# Mutating a minibinder against a bacterial nucleotidyltransferase domain

The target was a bacterial polymerase beta nucleotidyltransferase domain-containing protein, with the sequence: MKSGLSKKTLEKINTVFQQHPEIKTVRLFGSRAIGNYRKNSDIDLALTGKLNDQLLNRIYHELDELPLPYLFDVKIYSQISHAGLKKHIKFFGKEIYSKKQSKERRRLAKSLNPIKKRN

The starting design was a 68-residue helical minibinder: MEELTEAEREVIEAALAYYSSLFPSPEEAERFARRLLRLFRARGATTDLEMWAAFYDLRQRYRAERAQ

In silico complex, binder last:
């Protein structure tokens, strides 16, 4: 994914999502998703799941408080009624978080990582 | 003027509706919309991708102007 965001940056962002079981997926959209970004471009995120405006505002503030030099814009995908914007996010957005895949990766890493060496 | 293409209208309306918090007033939103249309025309933007790219460029410029 050519978003201009480092793996370390994406890991920090994903820790916020992992703390909210209501989030099913997160799609990156905007300039970073289409490759038209600058160093300080916004991080535009569309979220799916059992979300409301109150929870969205909490997620926004947690992202904003990360020690990162980026501004975030977050939207609930299902609340977007404008077909053009919804299509834009669907066609050009890139999934950066999935609750299901995040749990599977953590389980796999845990199962592989007990060091079997004795000594 | 009122000679927006349907594609232009759709993108401008979506930008104003779903990014309304960017603007301190309806008057600022309207000024931004006129700037965005001019940018579409200056670039020859006719596809959704080209128009959304123009929007993201203008939004970044606008934020920088207001952050001063």
């Amino acid at each position: 994914m050519k978003s201009g965001l480092s793996k370390k940056t994406l890991e920090k962002i994903n820790t916020v999502f992992q703390q909210h079981p209501e989030i099913k997926t997160v799609r990156l959209f905007g300039s970073r998703a289409i490759g038209n970004y600058r160093k300080n471009s916004d991080i535009d995120l569309a979220l799916t799941g059992k979300l409301n405006d109150q929870l969205l505002n909490r997620i926004y503030h947690e992202l904003d408080e990360l020690p990162l030099p980026y501004l975030f814009d977050v939207k609930i995908y299902s609340q977007i009624s404008h077909a053009g914007l919804k299509k834009h996010i669907k066609f050009f957005g890139k999934e950066i978080y999935s609750k299901k895949q995040s749990k599977e990766r953590r389980r796999l890493a845990k199962s592989l990582n007990p060091i079997k060496k004795r000594n | 003027m009122e000679e927006l293409t349907e594609a232009e209208r759709e993108v401008i309306e979506a930008a104003l509706a779903y990014y309304s918090s960017l603007f301190p007033s309806p008057e600022e939103a309207e000024r931004f919309a006129r700037r965005l249309l001019r940018l579409f025309r200056a670039r020859g933007a006719t596809t959704d991708l080209e128009m959304w790219a123009a929007f993201y460029d203008l939004r970044q410029r606008y934020r920088a102007e207001r952050a001063q």

On the target, the site included a stretch from Phe29 to Asp42, strands bearing Asp44, Asp73 and Lys75, and a loop and helix running from His82 to Phe92. The binder faced it with helices 1 and 3. All structures and binding effects described here were computed, not measured in a laboratory.

## 1. Positions 18, 48 and 49

Serine in place of Tyr18, leucine in place of Asp48 and lysine in place of Leu49 together seemed highly favorable to predicted binding. In helix 1, Ser18 kept the backbone hydrogen bond to target Lys75 and the contact with Leu85, but gave up tyrosine's interactions with Ile80, Ser81 and His82. In helix 3, Leu48 grazed target Lys87, while Lys49 lay against Ile34 and Phe92 as leucine had. Binder Glu10 gained a salt bridge to target Lys87. No single mutation could be credited, and all three were carried forward.

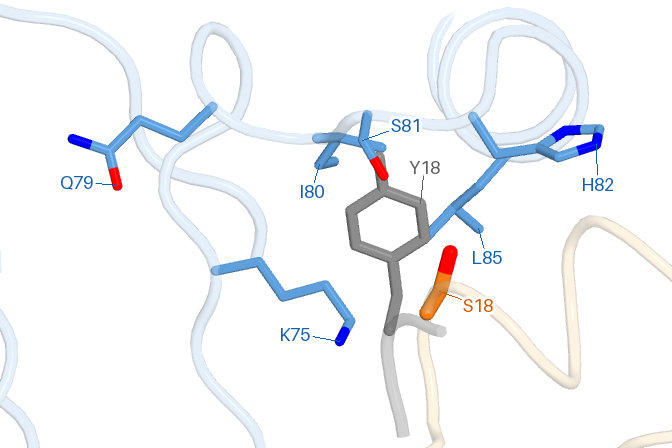
Serine in place of Tyr18 near target Lys75, His82 and Leu85, with the old side chain gray, the new one orange and target residues blue. These views use one predicted model apiece and draw its polar contacts as dashes; only those that persist from model to model count as bonds in the text.

## 2. Position 48

With isoleucine in place of Leu48, the binder was predicted to bind worse than the best design so far. The light touch on target Lys87 disappeared. That small loss hardly explained the result, though isoleucine's β-branched side chain may also suit a helix less well. Leu48 stayed.

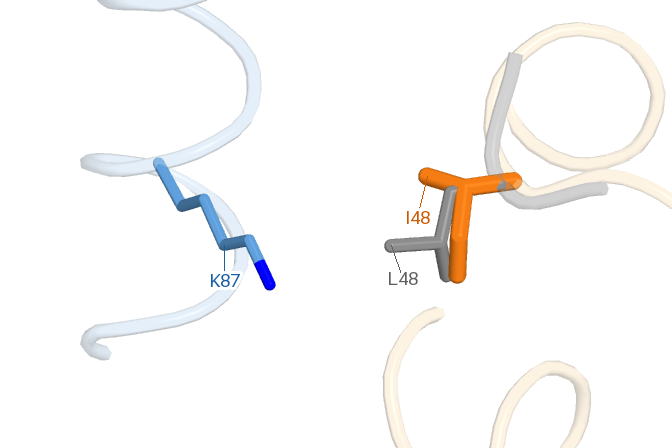
Isoleucine in place of Leu48, with target Lys87.

## 3. Position 56

Histidine in place of Tyr56 was computed to be strongly destabilizing for binding. From helix 3, tyrosine had packed against target Gly30, Ser31, Ile34 and His88, and hydrogen-bonded to His88 and the Gly30 backbone. Histidine retained only the Gly30 packing and the His88 bond. Its smaller, more polar ring probably filled the space poorly, and it was not kept.

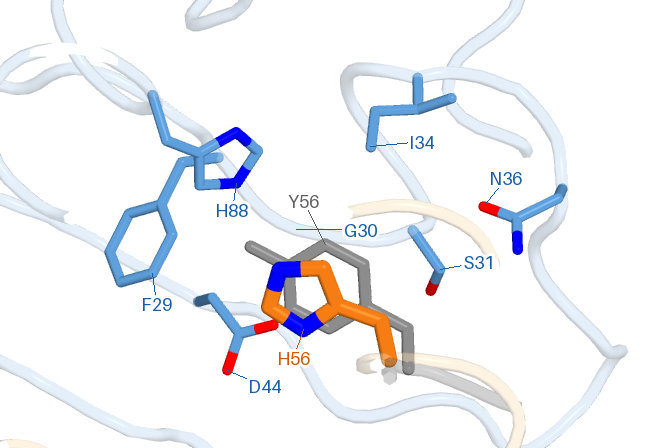
Histidine in place of Tyr56, among target Gly30, Ser31, Ile34 and His88.

## 4. Positions 49, 60 and 63

Once the binder acquired glutamate in place of Lys49, methionine in place of Gln60 and phenylalanine in place of Arg63, the complex was expected to be much less stable. No reliable binding arrangement emerged. Gln60 had hydrogen-bonded to target Asn40 and Arg63 had paired with Asp42, roles that nonpolar side chains cannot fill. Glutamate also put a negative charge where lysine had covered target Ile34 and Phe92. Any of these could have mattered, and all were discarded.

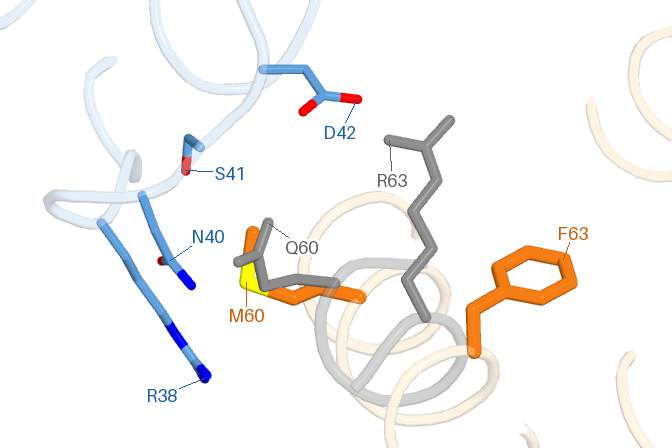
Methionine in place of Gln60 and phenylalanine in place of Arg63, near target Asn40 and Asp42.

## 5. Positions 17, 49 and 59

In the modelled complex, the variant with valine in place of Ala17, arginine in place of Lys49 and lysine in place of Arg59 bound far less favorably. Val17 still met target His82, and Arg49 kept its packing while adding a hydrogen bond to the target's Ile34 backbone. Lys59, however, only brushed target Asp44 and Asp73, with which arginine had formed salt bridges. This was the most visible loss, although it was not isolated. The variant was dropped.

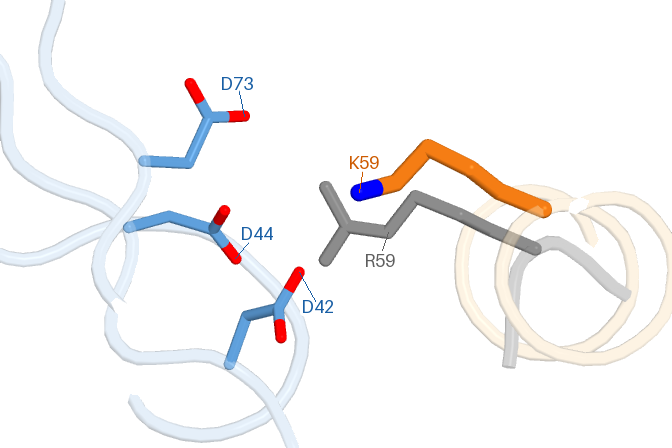
Lysine in place of Arg59, with target Asp42, Asp44 and Asp73.

## 6. Positions 10, 49 and 56

Given aspartate in place of Glu10, isoleucine in place of Lys49 and leucine in place of Tyr56, the binder was predicted to bind much less readily. It could not be placed confidently on the target. The mutations shortened the side chains that had reached target Lys87 and Phe92 and removed the ring beside Gly30 and His88. Their effects could not be separated, and none was kept.

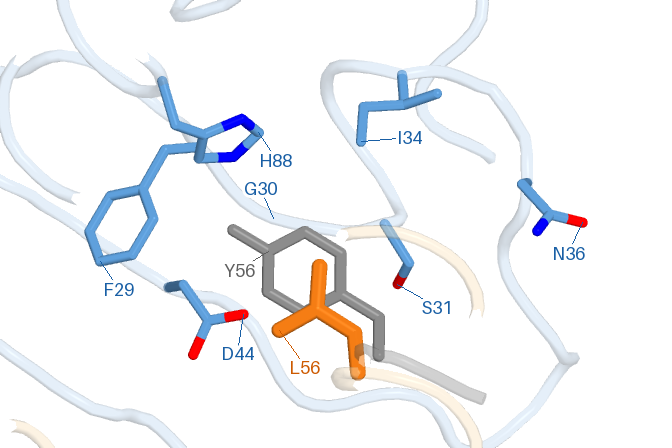
Leucine in place of Tyr56, near target Gly30, Ile34 and His88.

## 7. Position 49

Threonine in place of Lys49 appeared highly unfavorable to predicted binding. This mutation alone left the binder without a dependable position on the target. Lysine's long hydrocarbon stem had rested on target Ile34 and Phe92, as had leucine and arginine in other designs. Short, β-branched threonine probably could not cover this hydrophobic patch, so Lys49 remained.

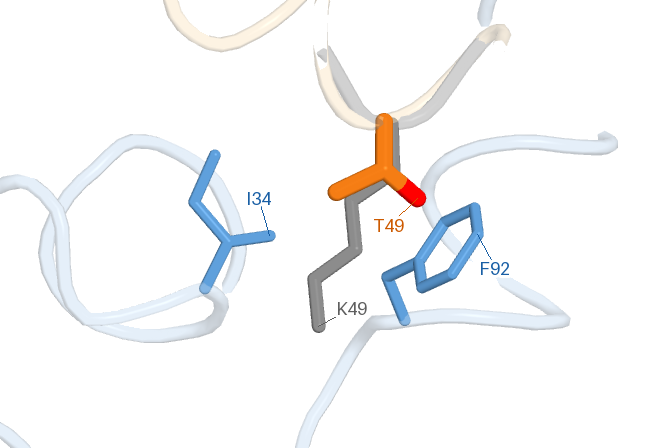
Threonine in place of Lys49, with target Ile34 and Phe92.

## 8. Position 56

With phenylalanine in place of Tyr56, the binder was expected to bind better. Removing the hydroxyl cost the hydrogen bonds to target Gly30 and His88, and the contacts with Ser31 and Ile34 also lapsed. The ring still packed against Gly30 and His88 and now met Phe29, while binder Tyr19 gained a hydrogen bond to target Asp73. The pocket apparently valued a large nonpolar ring above those polar bonds. Phe56 was carried forward.

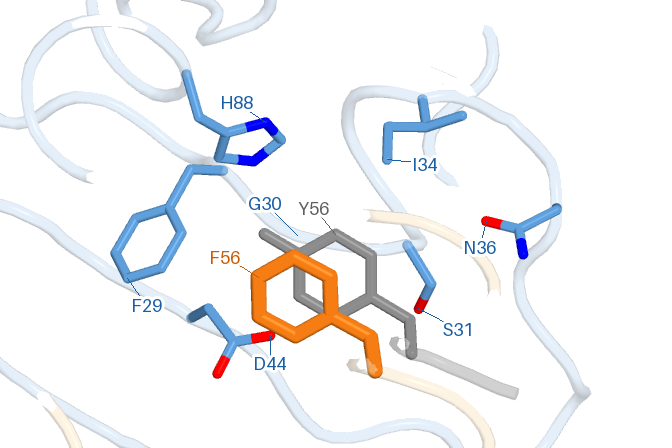
Phenylalanine in place of Tyr56, among target Phe29, Gly30 and His88.

## 9. Positions 17, 22 and 61

Glycine in place of Ala17, glutamate in place of Leu22 and glutamate in place of Arg61 were together computed to destabilize binding. Helix 1 lost most of its contact with target His82, and position 61 stayed clear of the target. Glu22 brought a negative charge close to target Asp73, which lost its hydrogen bond to binder Tyr19. Repulsion was a plausible cause, and the set was not adopted.

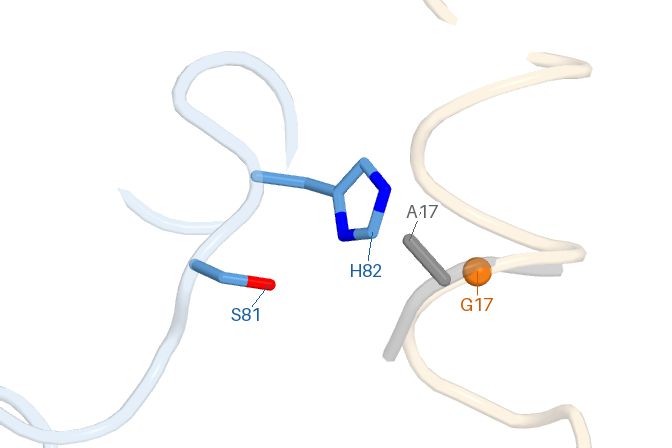
Glycine in place of Ala17, beside target Ser81 and His82.

## 10. Positions 30, 50 and 66

With glutamine in place of each of the binder's Glu30, Glu50 and Arg66, the complex was predicted to be about as stable as before. None of these positions held a lasting target contact with either side chain, which fitted the neutral result. The best design so far was unchanged.

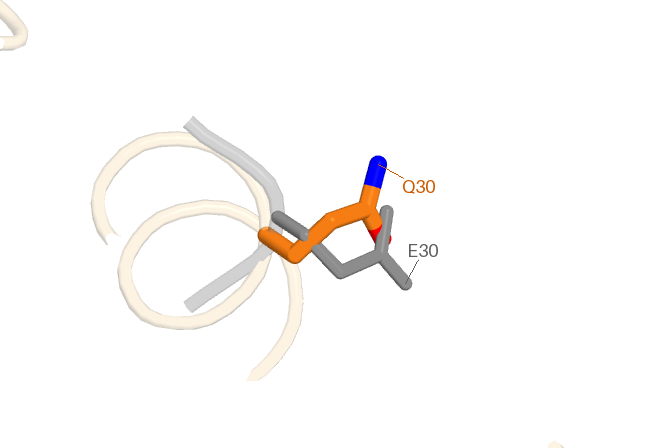
Glutamine in place of binder Glu30, with no target residue near enough to be drawn.

## 11. Positions 14, 56 and 59

In the modelled complex, the variant with leucine in place of Ala14, tyrosine in place of Phe56 and phenylalanine in place of Arg59 bound far less favorably. No credible docking was found. Tyr56 had been compatible with earlier designs, so suspicion fell more on the other mutations. Leucine added bulk where alanine sat against target His82 and Gly84, and phenylalanine could not replace arginine's salt bridges to Asp42, Asp44 and Asp73. None was kept.

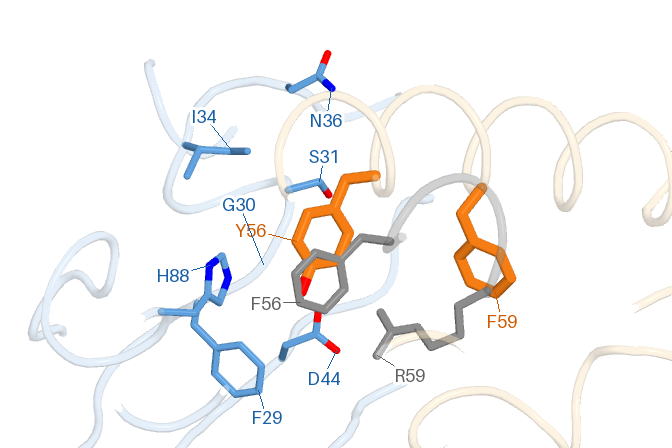
Tyrosine in place of Phe56 and phenylalanine in place of Arg59, near target Gly30, Asp44 and His88.

## 12. Positions 3, 17 and 61

Given asparagine in place of Glu3, glycine in place of Ala17 and glutamate in place of Arg61, the binder was predicted to bind more readily. Neither Asn3, in a loop, nor Glu61 engaged the target. Helix 1 again loosened from target His82, while binder Trp52 gained contact with target Gly84. These shifts did not clearly explain the gain. Step 9 had shared Gly17 and Glu61, which pointed to Glu22 as the liability there, though Asn3 might also have helped here. All three mutations were carried forward.

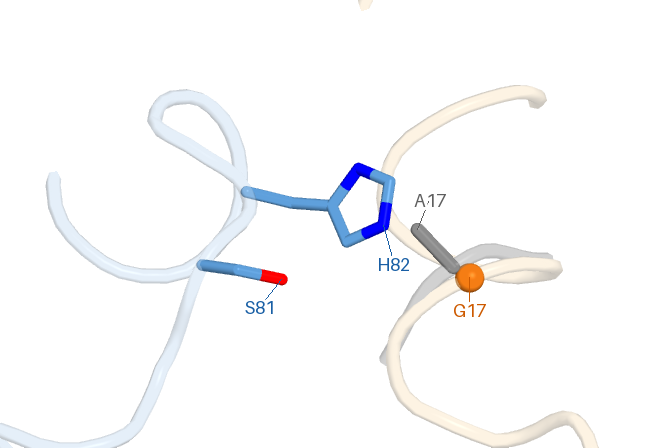
Glycine in place of Ala17, with target Ser81 and His82.

## 13. Position 56

Isoleucine in place of Phe56 seemed highly unfavorable to predicted binding. The binder no longer settled convincingly on the target. Isoleucine is hydrophobic, but it lacks the flat ring that had lain against target Phe29, Gly30 and His88, suggesting that shape and reach mattered too. Phe56 stayed.

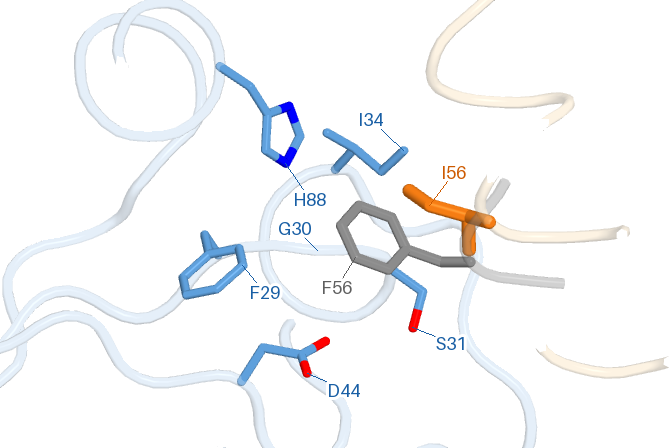
Isoleucine in place of Phe56, near target Phe29, Gly30 and His88.

## 14. Position 16

With valine in place of Leu16, the binder was expected to bind better. Neither side chain at this helix 1 position made steady contact with the target. Elsewhere, binder Phe56 gained packing against target Ile34, and binder Trp52 lost its contact with Gly84. The effect was presumably indirect, perhaps a small adjustment between the binder's helices. Val16 was carried forward.

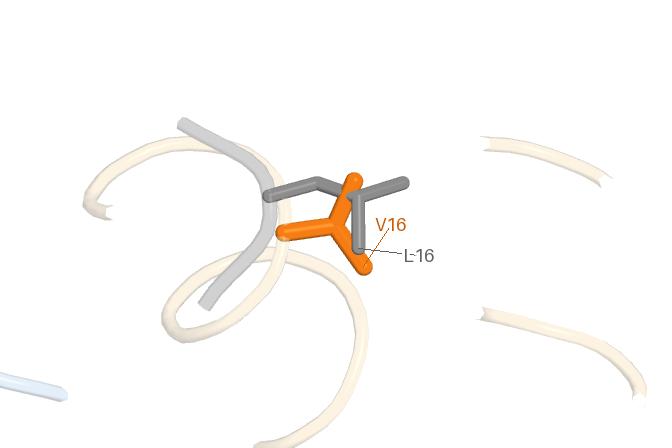
Valine in place of Leu16, with no target residue close enough to be drawn.

## 15. Positions 18, 52 and 59

Glutamate in place of Ser18, phenylalanine in place of Trp52 and lysine in place of Arg59 were together computed to be strongly destabilizing for binding. Glu18 added hydrogen bonds to target Ser81 and His82, Phe52 kept tryptophan's contacts with Leu85 and His88, and this time Lys59 held the aspartate salt bridges. However, binder Tyr19 and Ala53 lost their hydrogen bonds to target Asp73 and Asn36, respectively. The contacts did not account for so large a drop, and the variant was set aside.

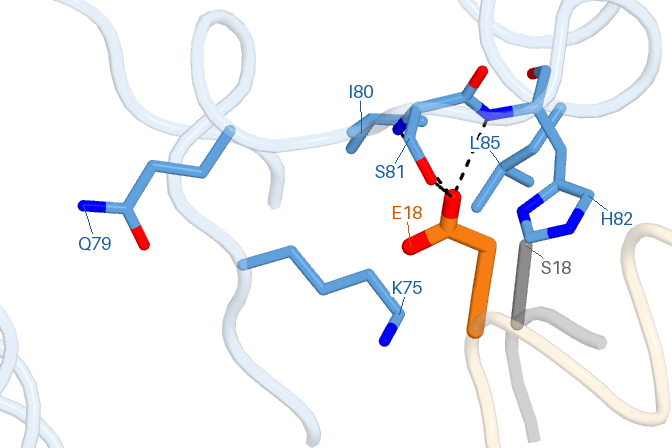
Glutamate in place of Ser18, near target Lys75, Ser81, His82 and Leu85.

## 16. Positions 14, 56 and 59

Once the binder acquired phenylalanine in place of Ala14, valine in place of Phe56 and glutamate in place of Arg59, the complex was predicted to be much less stable. Its geometry was left uncertain. Each mutation offered a possible reason: crowding against target Gly84, an underfilled pocket at Gly30 and His88, and a negative charge facing the target's aspartates. All were discarded.

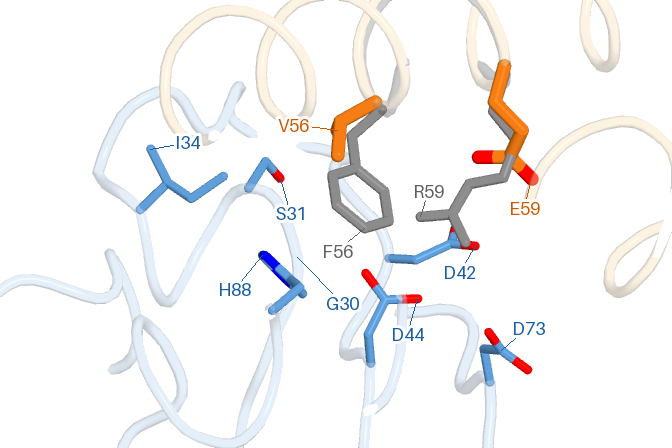
Valine in place of Phe56 and glutamate in place of Arg59, laid onto the earlier design's pose near target Gly30, Asp42, Asp44, Asp73 and His88.

## 17. Positions 10, 14 and 56

In modelling, the variant with leucine in place of Glu10, phenylalanine in place of Ala14 and tyrosine in place of Phe56 bound far less favorably. No trustworthy complex resulted. Leucine could not keep the salt bridge to target Lys87, and Tyr56 reversed the favorable mutation of step 8. As in steps 11 and 16, a large residue at position 14 may have crowded target Gly84, but this was never tested alone. The variant was dropped.

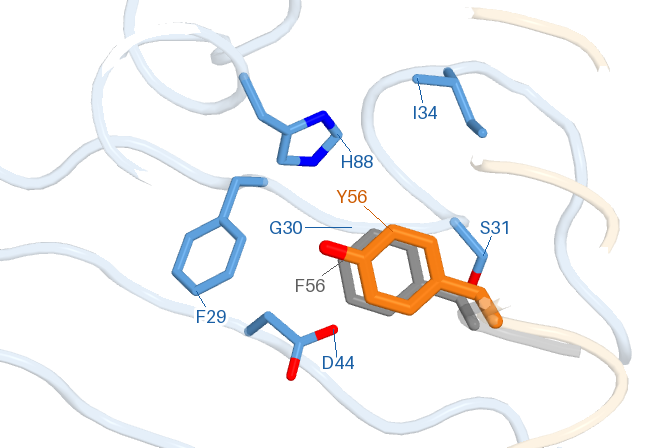
Tyrosine in place of Phe56, among target Phe29, Gly30, Ile34 and His88.

## 18. Positions 17, 52 and 56

Given leucine in place of Gly17, tyrosine in place of Trp52 and histidine in place of Phe56, the binder was predicted to bind much less readily. Its placement on the target was unresolved. Histidine had already been costly on its own in step 3. Added bulk beside target His82 and a smaller ring against Leu85 and His88 may have contributed. None was kept.

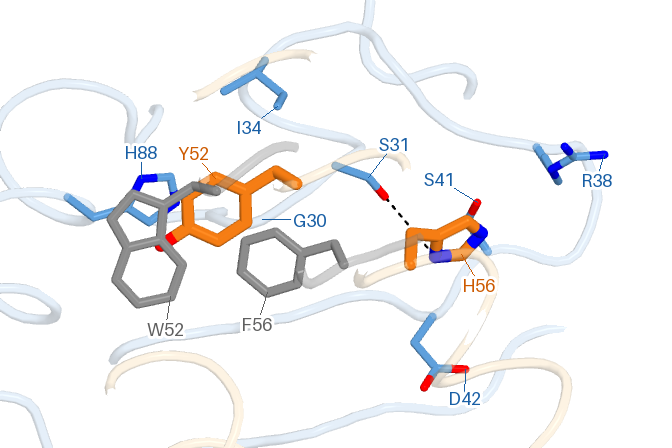
Histidine in place of Phe56 and tyrosine in place of Trp52, near target Gly30, Ile34 and His88.

## The final design and the target's preferences

The best design overall came from step 14. It carried Asn3, Val16, Gly17, Ser18, Leu48, Lys49, Phe56 and Glu61, had a confidently modelled interface, and was predicted to bind far better than the starting design.

Its sequence was: MENLTEAEREVIEAAVGSYSSLFPSPEEAERFARRLLRLFRARGATTLKEMWAAFFDLRQEYRAERAQ

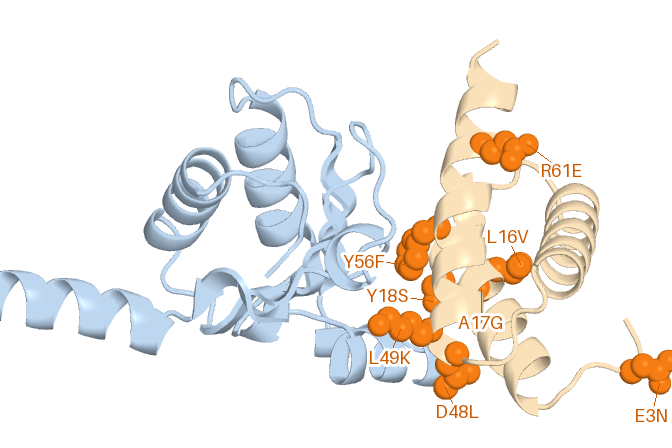
The whole final complex, with the target pale blue, the binder pale orange and the side chains that differ from the start as orange spheres.

The predictions favored a binder anchored by helix 3. Single mutations gave the clearest evidence. Position 56 did best with phenylalanine against target Phe29, Gly30, Ile34 and His88, while tyrosine was poorer, and histidine and isoleucine much poorer. Position 49 appeared to need a long side chain such as lysine across target Ile34 and Phe92. Leucine was preferred to isoleucine at position 48, and valine to leucine at position 16, away from the interface.

Other preferences rested on combined mutations and retained contacts. The predictions favored Trp52 against target Leu85 and His88, Gln60 bonded to Asn40, and Arg59 and Arg63 facing the aspartate cluster. On helix 1, they favored Glu10 paired with target Lys87, Tyr19 against Asp73 and Lys75, and small residues at positions 14, 17 and 18. They weighed against bulk beside target Gly84, negative charge near the target's aspartates, and the loss of the large ring at position 56.